Side-chain preferences of a minibinder against a YdhG-like protein

A lysine on a loop of the target stands out in this binding site, because the starting binder meets it with both leucines and acidic side chains. The target is a YdhG-like domain-containing protein from Planctomycetota, and the binder is a helical miniprotein of 66 residues. All structures and effects described here come from computational prediction and scoring of the interface, not from measurement.

Target sequence: MVSSKAKSPKEYMEQLPKDRQPTMRKLRALVRKNLPKGYVEVMRWGMLCYEVPLGKYPDTYNGEPLMYAALASQKNHYGVYLCGLYSFEEIQKTFVAEWKKRGTRLDMGKSCIRLKSWEECHEDLIADVIRAVPLKEFIAHAKSL

Starting binder sequence: MEGLDKENPHMLIADLMILLQFAPKEAYEDAKYVLENATEEFGFTEEQIQELKKLVKLLKKHYEKR

Computed backbone of the complex, before any changes:
Amino acid sequence: MVSSKAKSPKEYMEQLPKDRQPTMRKLRALVRKNLPKGYVEVMRWGMLCYEVPLGKYPDTYNGEPLMYAALASQKNHYGVYLCGLYSFEEIQKTFVAEWKKRGTRLDMGKSCIRLKSWEECHEDLIADVIRAVPLKEFIAHAKSL
Amino acid sequence: MEGLDKENPHMLIADLMILLQFAPKEAYEDAKYVLENATEEFGFTEEQIQELKKLVKLLKKHYEKR
């Protein structure tokens, strides 16, 4: 992986380039402050991942924990992965509409939002998405797919 | 393929793994396209091509299971 070989969230944050650390700290705080109970923060795929422990839902498509959110400092942006946003049509429609009303850029990839800086982040809209899906509801949604 | 980061191959693999969770058919089709063009368009190394092959196989099983 080009991103990170860190084994813990602490190590990941410490190994980031100094110019990337302030924004990543703010993004990590935003997720941790709003994350529903039961999701856990780990390093996976070179990213800070927030996932359903296998003990809660072991029957996943690839034997790895179901991912709810993730954060990565990447070559040209910060990646904010939001499965609540991408898996739930009503959440996505509301988020996109509210973001666009603010007149700022929204760069959505297939699996993540791309931010150039902290100033592009609409904290309240991202917080709403992070809070939106309690653990049991996310598991039930995954089972229905 | 729109929205995939062609200039960052290992993040592309992670993006496809994440896409699988909510759009398995799209993830499978995109992974196949990436594998077919791995050397010319995406510049993947032989190791990365082997990981893509594993991913496509996993996605096929997941897609057929549904």

The lysine is target K110, which lies against binder L4 and L19 and forms salt bridges with E26 and D30 of helix 2. Binder helix 1 supplies most other contacts, with I18 set among target W45, M67, Y81 and S111, while helix 3 reaches target Y61 and N62. Each mutant is built on the best design so far, the incumbent, and compared with it.

The M1->L mutant is scored against the starting design, and its predicted binding is equivalent. Either side chain only grazes target K110 from the binder's N-terminus, so the swap of one hydrophobic residue for another probably has little to act on. The edit is not kept.

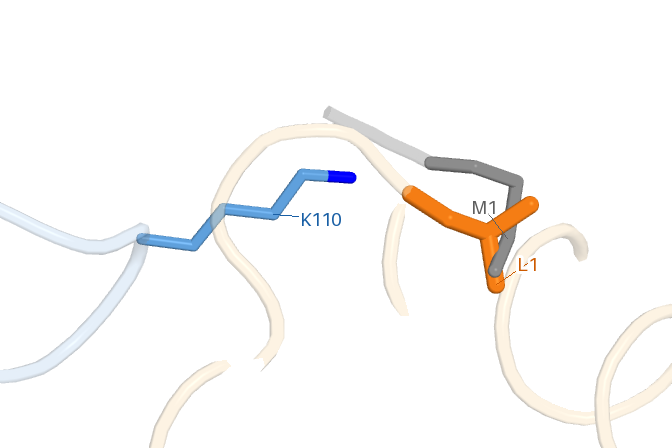
Binder edit M1->L near target K110, with the old side chain in gray, the new one in orange and the target in blue. Only one of the repeated predictions is pictured each time, with dashes for its possible hydrogen bonds; the description keeps to bonds found in a majority of the models.

With D5->N and A14->V introduced together, the predicted affinity rises. In the binder's N-terminal loop, D5 only brushes target H77, whereas the neutral amide of N5 hydrogen-bonds to target Q74. On helix 1, A14 has no consistent partner, but the larger V14 reaches target W45. Binder H10 also gains a hydrogen bond to the W45 backbone, while binder M11 loosens from target M47 and Q74. Either edit could account for the gain, and both are carried forward.

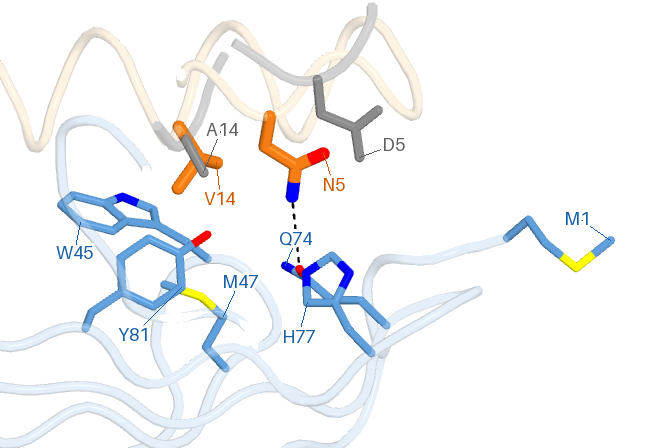
Binder edits D5->N and A14->V, with target residues including W45, M47, Q74 and H77.

Introducing H62->Y keeps the predicted affinity where it is. Both rings rest against target Y61 from helix 3, which suggests that they serve the same purpose. A hydrogen bond appears between the backbone of binder M17 and target Y61 without evident benefit, and H62 stays.

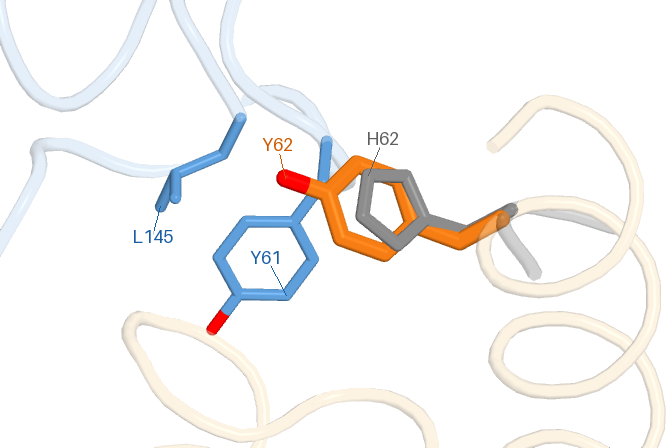
Binder edit H62->Y with target Y61 and L145.

Scored against the incumbent, the R66->Q mutant is judged equivalent in predicted binding. The binder's C-terminal arginine lies along target L145 and hydrogen-bonds to its backbone, while the shorter glutamine makes no lasting contact. This meeting of chain ends appears to contribute little, and the incumbent stands.

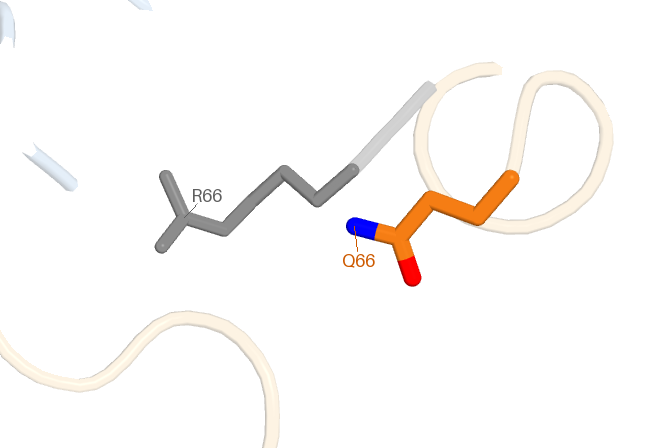
Binder edit R66->Q, with the old binder overlaid on the new pose and no target residue near enough to draw.

With L58->G introduced, the computed affinity holds steady. Glycine gives up the contacts that this helix 3 leucine makes with target Y61 and N62. Elsewhere, binder N5 switches from target Q74 to R114, and binder V14 from target W45 to M47. The leucine may be dispensable, or the rearrangement may offset its loss. The edit is not adopted.

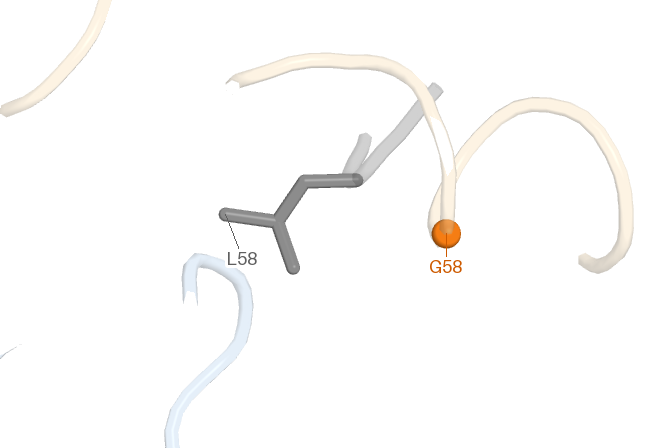
Binder edit L58->G, with the old binder overlaid on the new pose and no target residue within drawing range.

Introducing R66->A leaves the predicted affinity unchanged. Like glutamine, alanine loses touch with target L145, which supports the view that the binder's terminal side chain carries little of the interface. R66 remains.

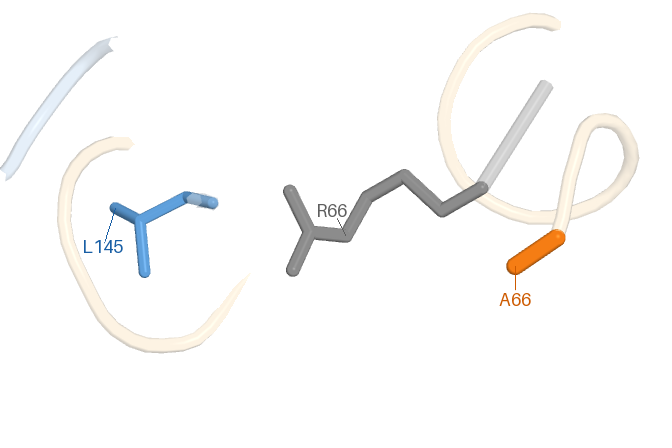
Binder edit R66->A with target L145.

The N8->L mutant is compared with the incumbent, and its predicted binding is worse. The loop leucine settles against target V2, which asparagine only skims. However, binder H10 and R66 lose their hydrogen bonds to the target backbone at W45 and L145, respectively. Since R66 appears expendable, the H10 bond or an altered loop shape is the likelier cost. N8 is retained.

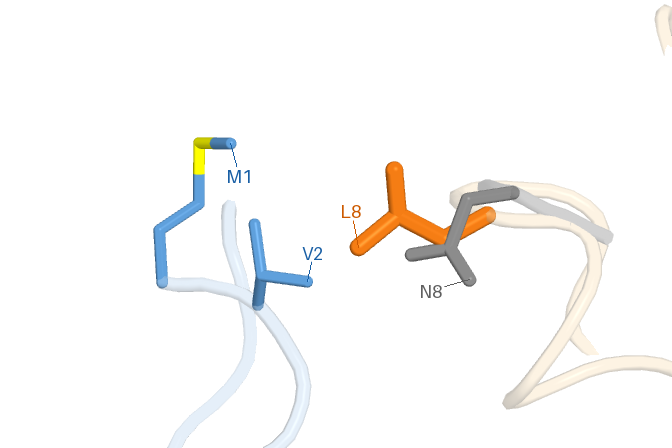
Binder edit N8->L with target M1 and V2.

With Q21->K and E26->W introduced, the predicted affinity falls sharply. In the incumbent, Q21 of helix 1 lies against target L66 and M67 and hydrogen-bonds to the M67 backbone, while binder E26 pairs with target K110. The mutant cannot be placed reliably on the target, so its contacts are unknown. A charge beside hydrophobic residues and a bulky ring in place of a salt bridge are both plausible causes. Neither edit is kept.

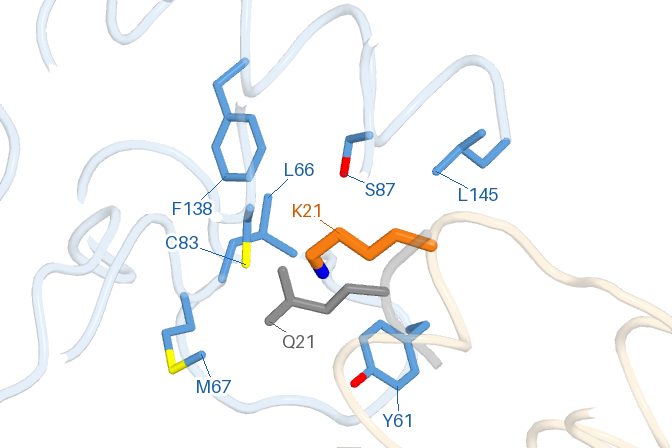
Binder edit Q21->K, with target residues including Y61, L66 and M67.

Introducing L4->Y raises the predicted affinity. Both residues lie against target K110 from the N-terminal loop, but an aromatic ring offers a flat surface to the lysine's hydrocarbon chain and can attract its positive charge, which may explain the gain. Binder V14 adds contact with target M47, and binder D15 moves its hydrogen bond from target Y81 to S111. Although binder D30 loses its salt bridge to K110, this mutant becomes the incumbent.

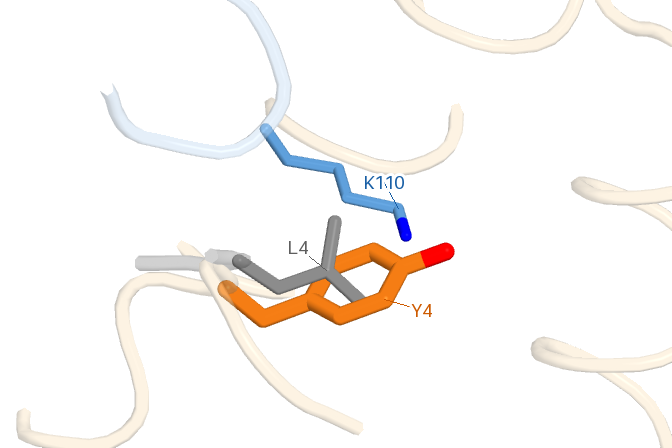
Binder edit L4->Y with target K110.

Against the new incumbent, the L20->I mutant is judged equivalent in modelled binding. The two isomers are alike in size and hydrophobicity, and each leans on target Y61 from helix 1. The position of the branch seems unimportant here, and the edit is set aside.

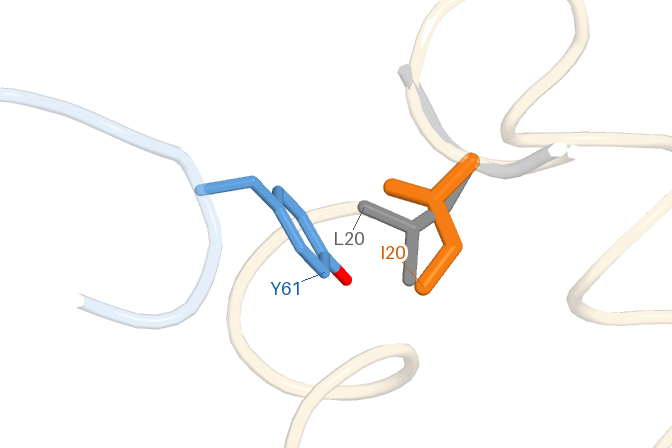
Binder edit L20->I with target Y61.

With Y4->S introduced, the computed affinity drops steeply. The short, polar serine holds no stable contact with the target, and closer contact between binder M11 and target Q74 does not compensate. This points to the contact between the ring and target K110 as a major contribution, and Y4 stays.

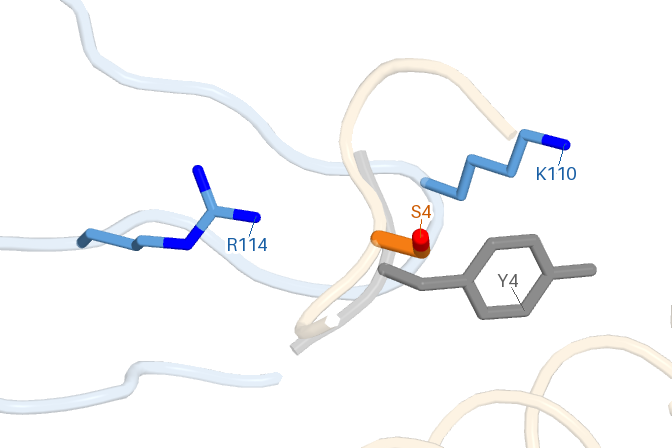
Binder edit Y4->S with target K110 and R114.

Introducing M17->V and E26->K lowers the predicted affinity. On helix 1, valine still meets target W45 as methionine does. On helix 2, the charge reversal removes the salt bridge to target K110 and leaves binder K26 without a partner. The lost ion pair is the more visible cause, but a cost from the shorter valine cannot be excluded. Both edits are dropped.

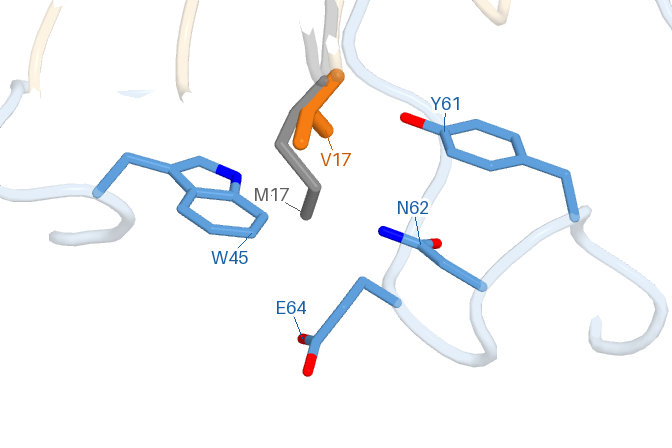
Binder edit M17->V with target W45, Y61, N62 and E64.

The Y4->R mutant is scored against the incumbent, and its predicted binding is far worse. Arginine is long enough to lie along target K110, but it brings a positive charge close to the lysine's own. The backbone hydrogen bond between binder G3 and target K110 also disappears. Repulsion probably outweighs the retained contact, and tyrosine is kept.

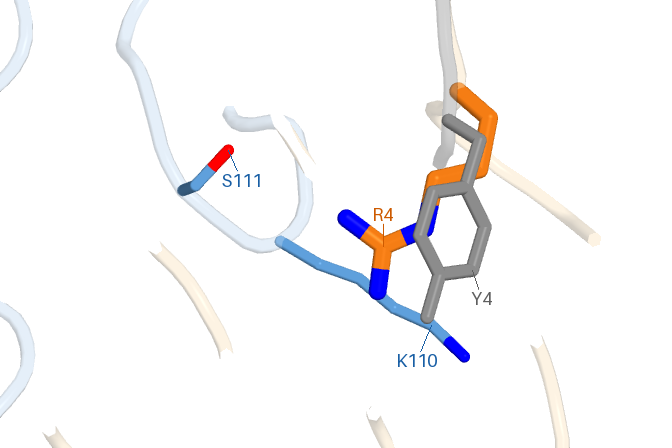
Binder edit Y4->R with target K110 and S111.

With I18->Y and Q21->F introduced on helix 1, the modelled affinity falls by a wide margin. Binder Y18 leaves the isoleucine's place among target W45, M67 and Y81 for C83 and Y86, retaining contact with S111. Binder F21 touches target Y61, L66 and A142 but cannot reproduce the glutamine's hydrogen bond to the M67 backbone. The rings may be too large for the original fit, though their effects cannot be separated. The incumbent is unchanged.

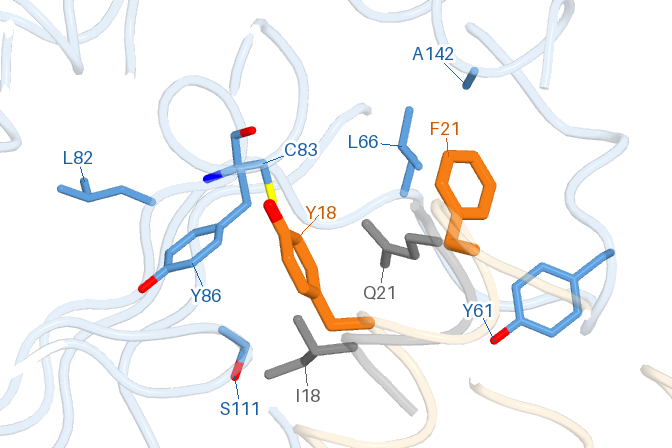
Binder edits I18->Y and Q21->F, with target residues including Y61, L66, C83, Y86, S111 and A142.

Introducing M11->Q greatly lowers the predicted affinity. The helix 1 methionine makes only glancing contact with target V2, M47, Q74 and Y81, and glutamine is similarly loose near target Q74, Y81, C112 and R114. These light contacts do not explain so large a loss. The binder shifts, however, and its G3 backbone loses hydrogen bonds to target K110 and R114, so a nonpolar residue here may help to set the pose. M11 is retained.

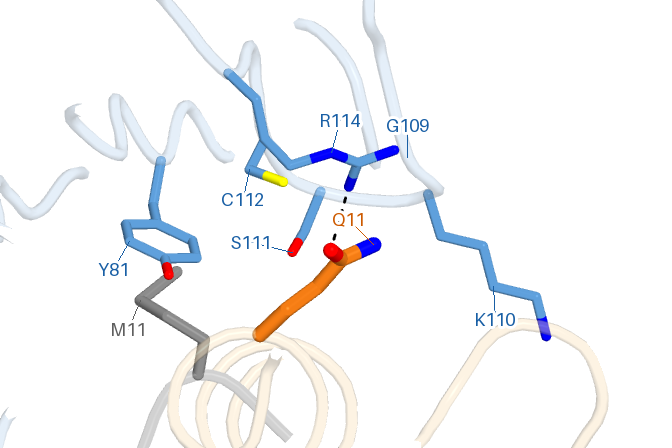
Binder edit M11->Q, with the old binder overlaid on the new pose and target residues including Y81, K110, C112 and R114.

Compared with the incumbent, the Y4->I mutant is predicted to bind far worse. Isoleucine does not maintain contact with target K110, and the binder's G3 backbone again loses its bonds to target K110 and R114. Since leucine does reach the lysine, hydrophobicity alone seems insufficient, and branching next to the backbone may distort the loop. The edit is rejected.

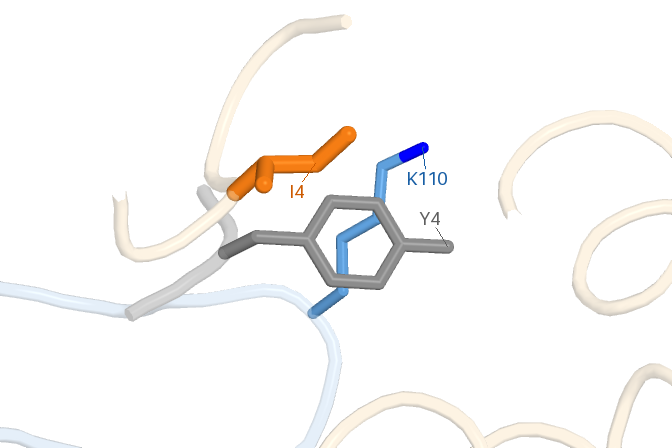
Binder edit Y4->I with target K110.

With L20->G introduced, the predicted affinity rises sharply. Glycine scarcely reaches target Y61, against which leucine rests, and it usually destabilizes a helix, so the local contacts do not explain the gain. Elsewhere on helix 1, binder H10 trades target S3 for M1, binder M11 closes on target M47, and binder D15 returns its hydrogen bond from target S111 to Y81. Removing the bulk that leucine and isoleucine share may let the helix seat better. The edit is kept.

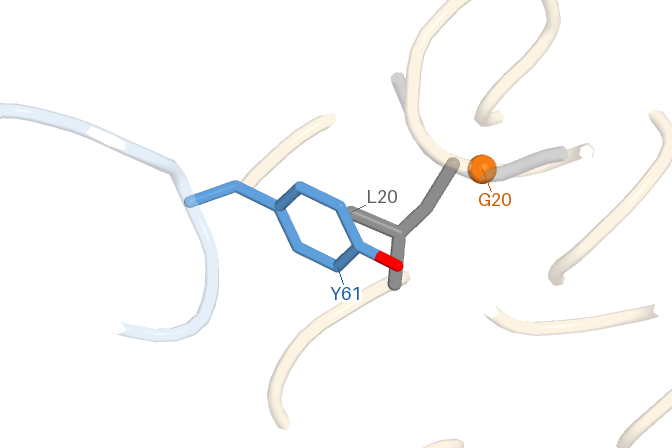
Binder edit L20->G with target Y61.

The best design overall carries L4->Y, D5->N, A14->V and L20->G, and is predicted to bind far better than the start.

Final binder sequence: MEGYNKENPHMLIVDLMILGQFAPKEAYEDAKYVLENATEEFGFTEEQIQELKKLVKLLKKHYEKR

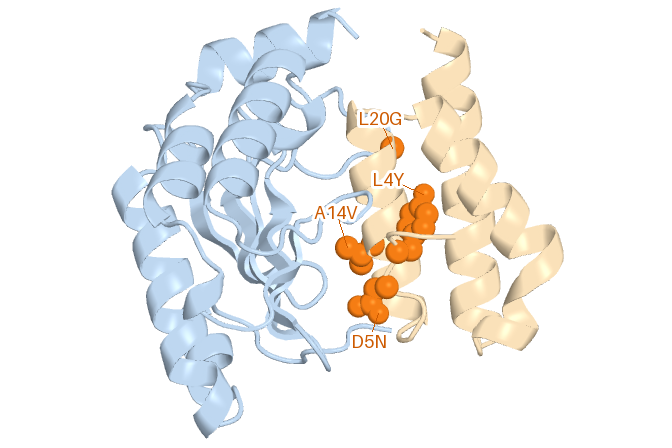
The final complex, with the target in pale blue, the binder in pale orange and the side chains that differ from the start as orange spheres.

The predictions favor a binder that surrounds target K110 with a tyrosine at position 4, a backbone hydrogen bond from G3, the hydrophobic L19 and probably an acid at 26. Along helix 1, they favor methionine at 11 and nonpolar residues at 14, 17 and 18 facing target W45, M47, M67 and Y81, with glycine at 20 beside target Y61. Amides at binder positions 5 and 21 supply hydrogen bonds to target Q74 and the M67 backbone, although the evidence for 5, 14, 17, 18, 21 and 26 comes only from paired edits. Binder positions 1, 58, 62 and 66 tolerate the substitutions tried. The predictions disfavor serine, arginine or isoleucine at 4, leucine at 8, glutamine at 11 and aliphatic bulk at 20, along with combinations that put large rings at 18 and 21 or remove the acid at 26.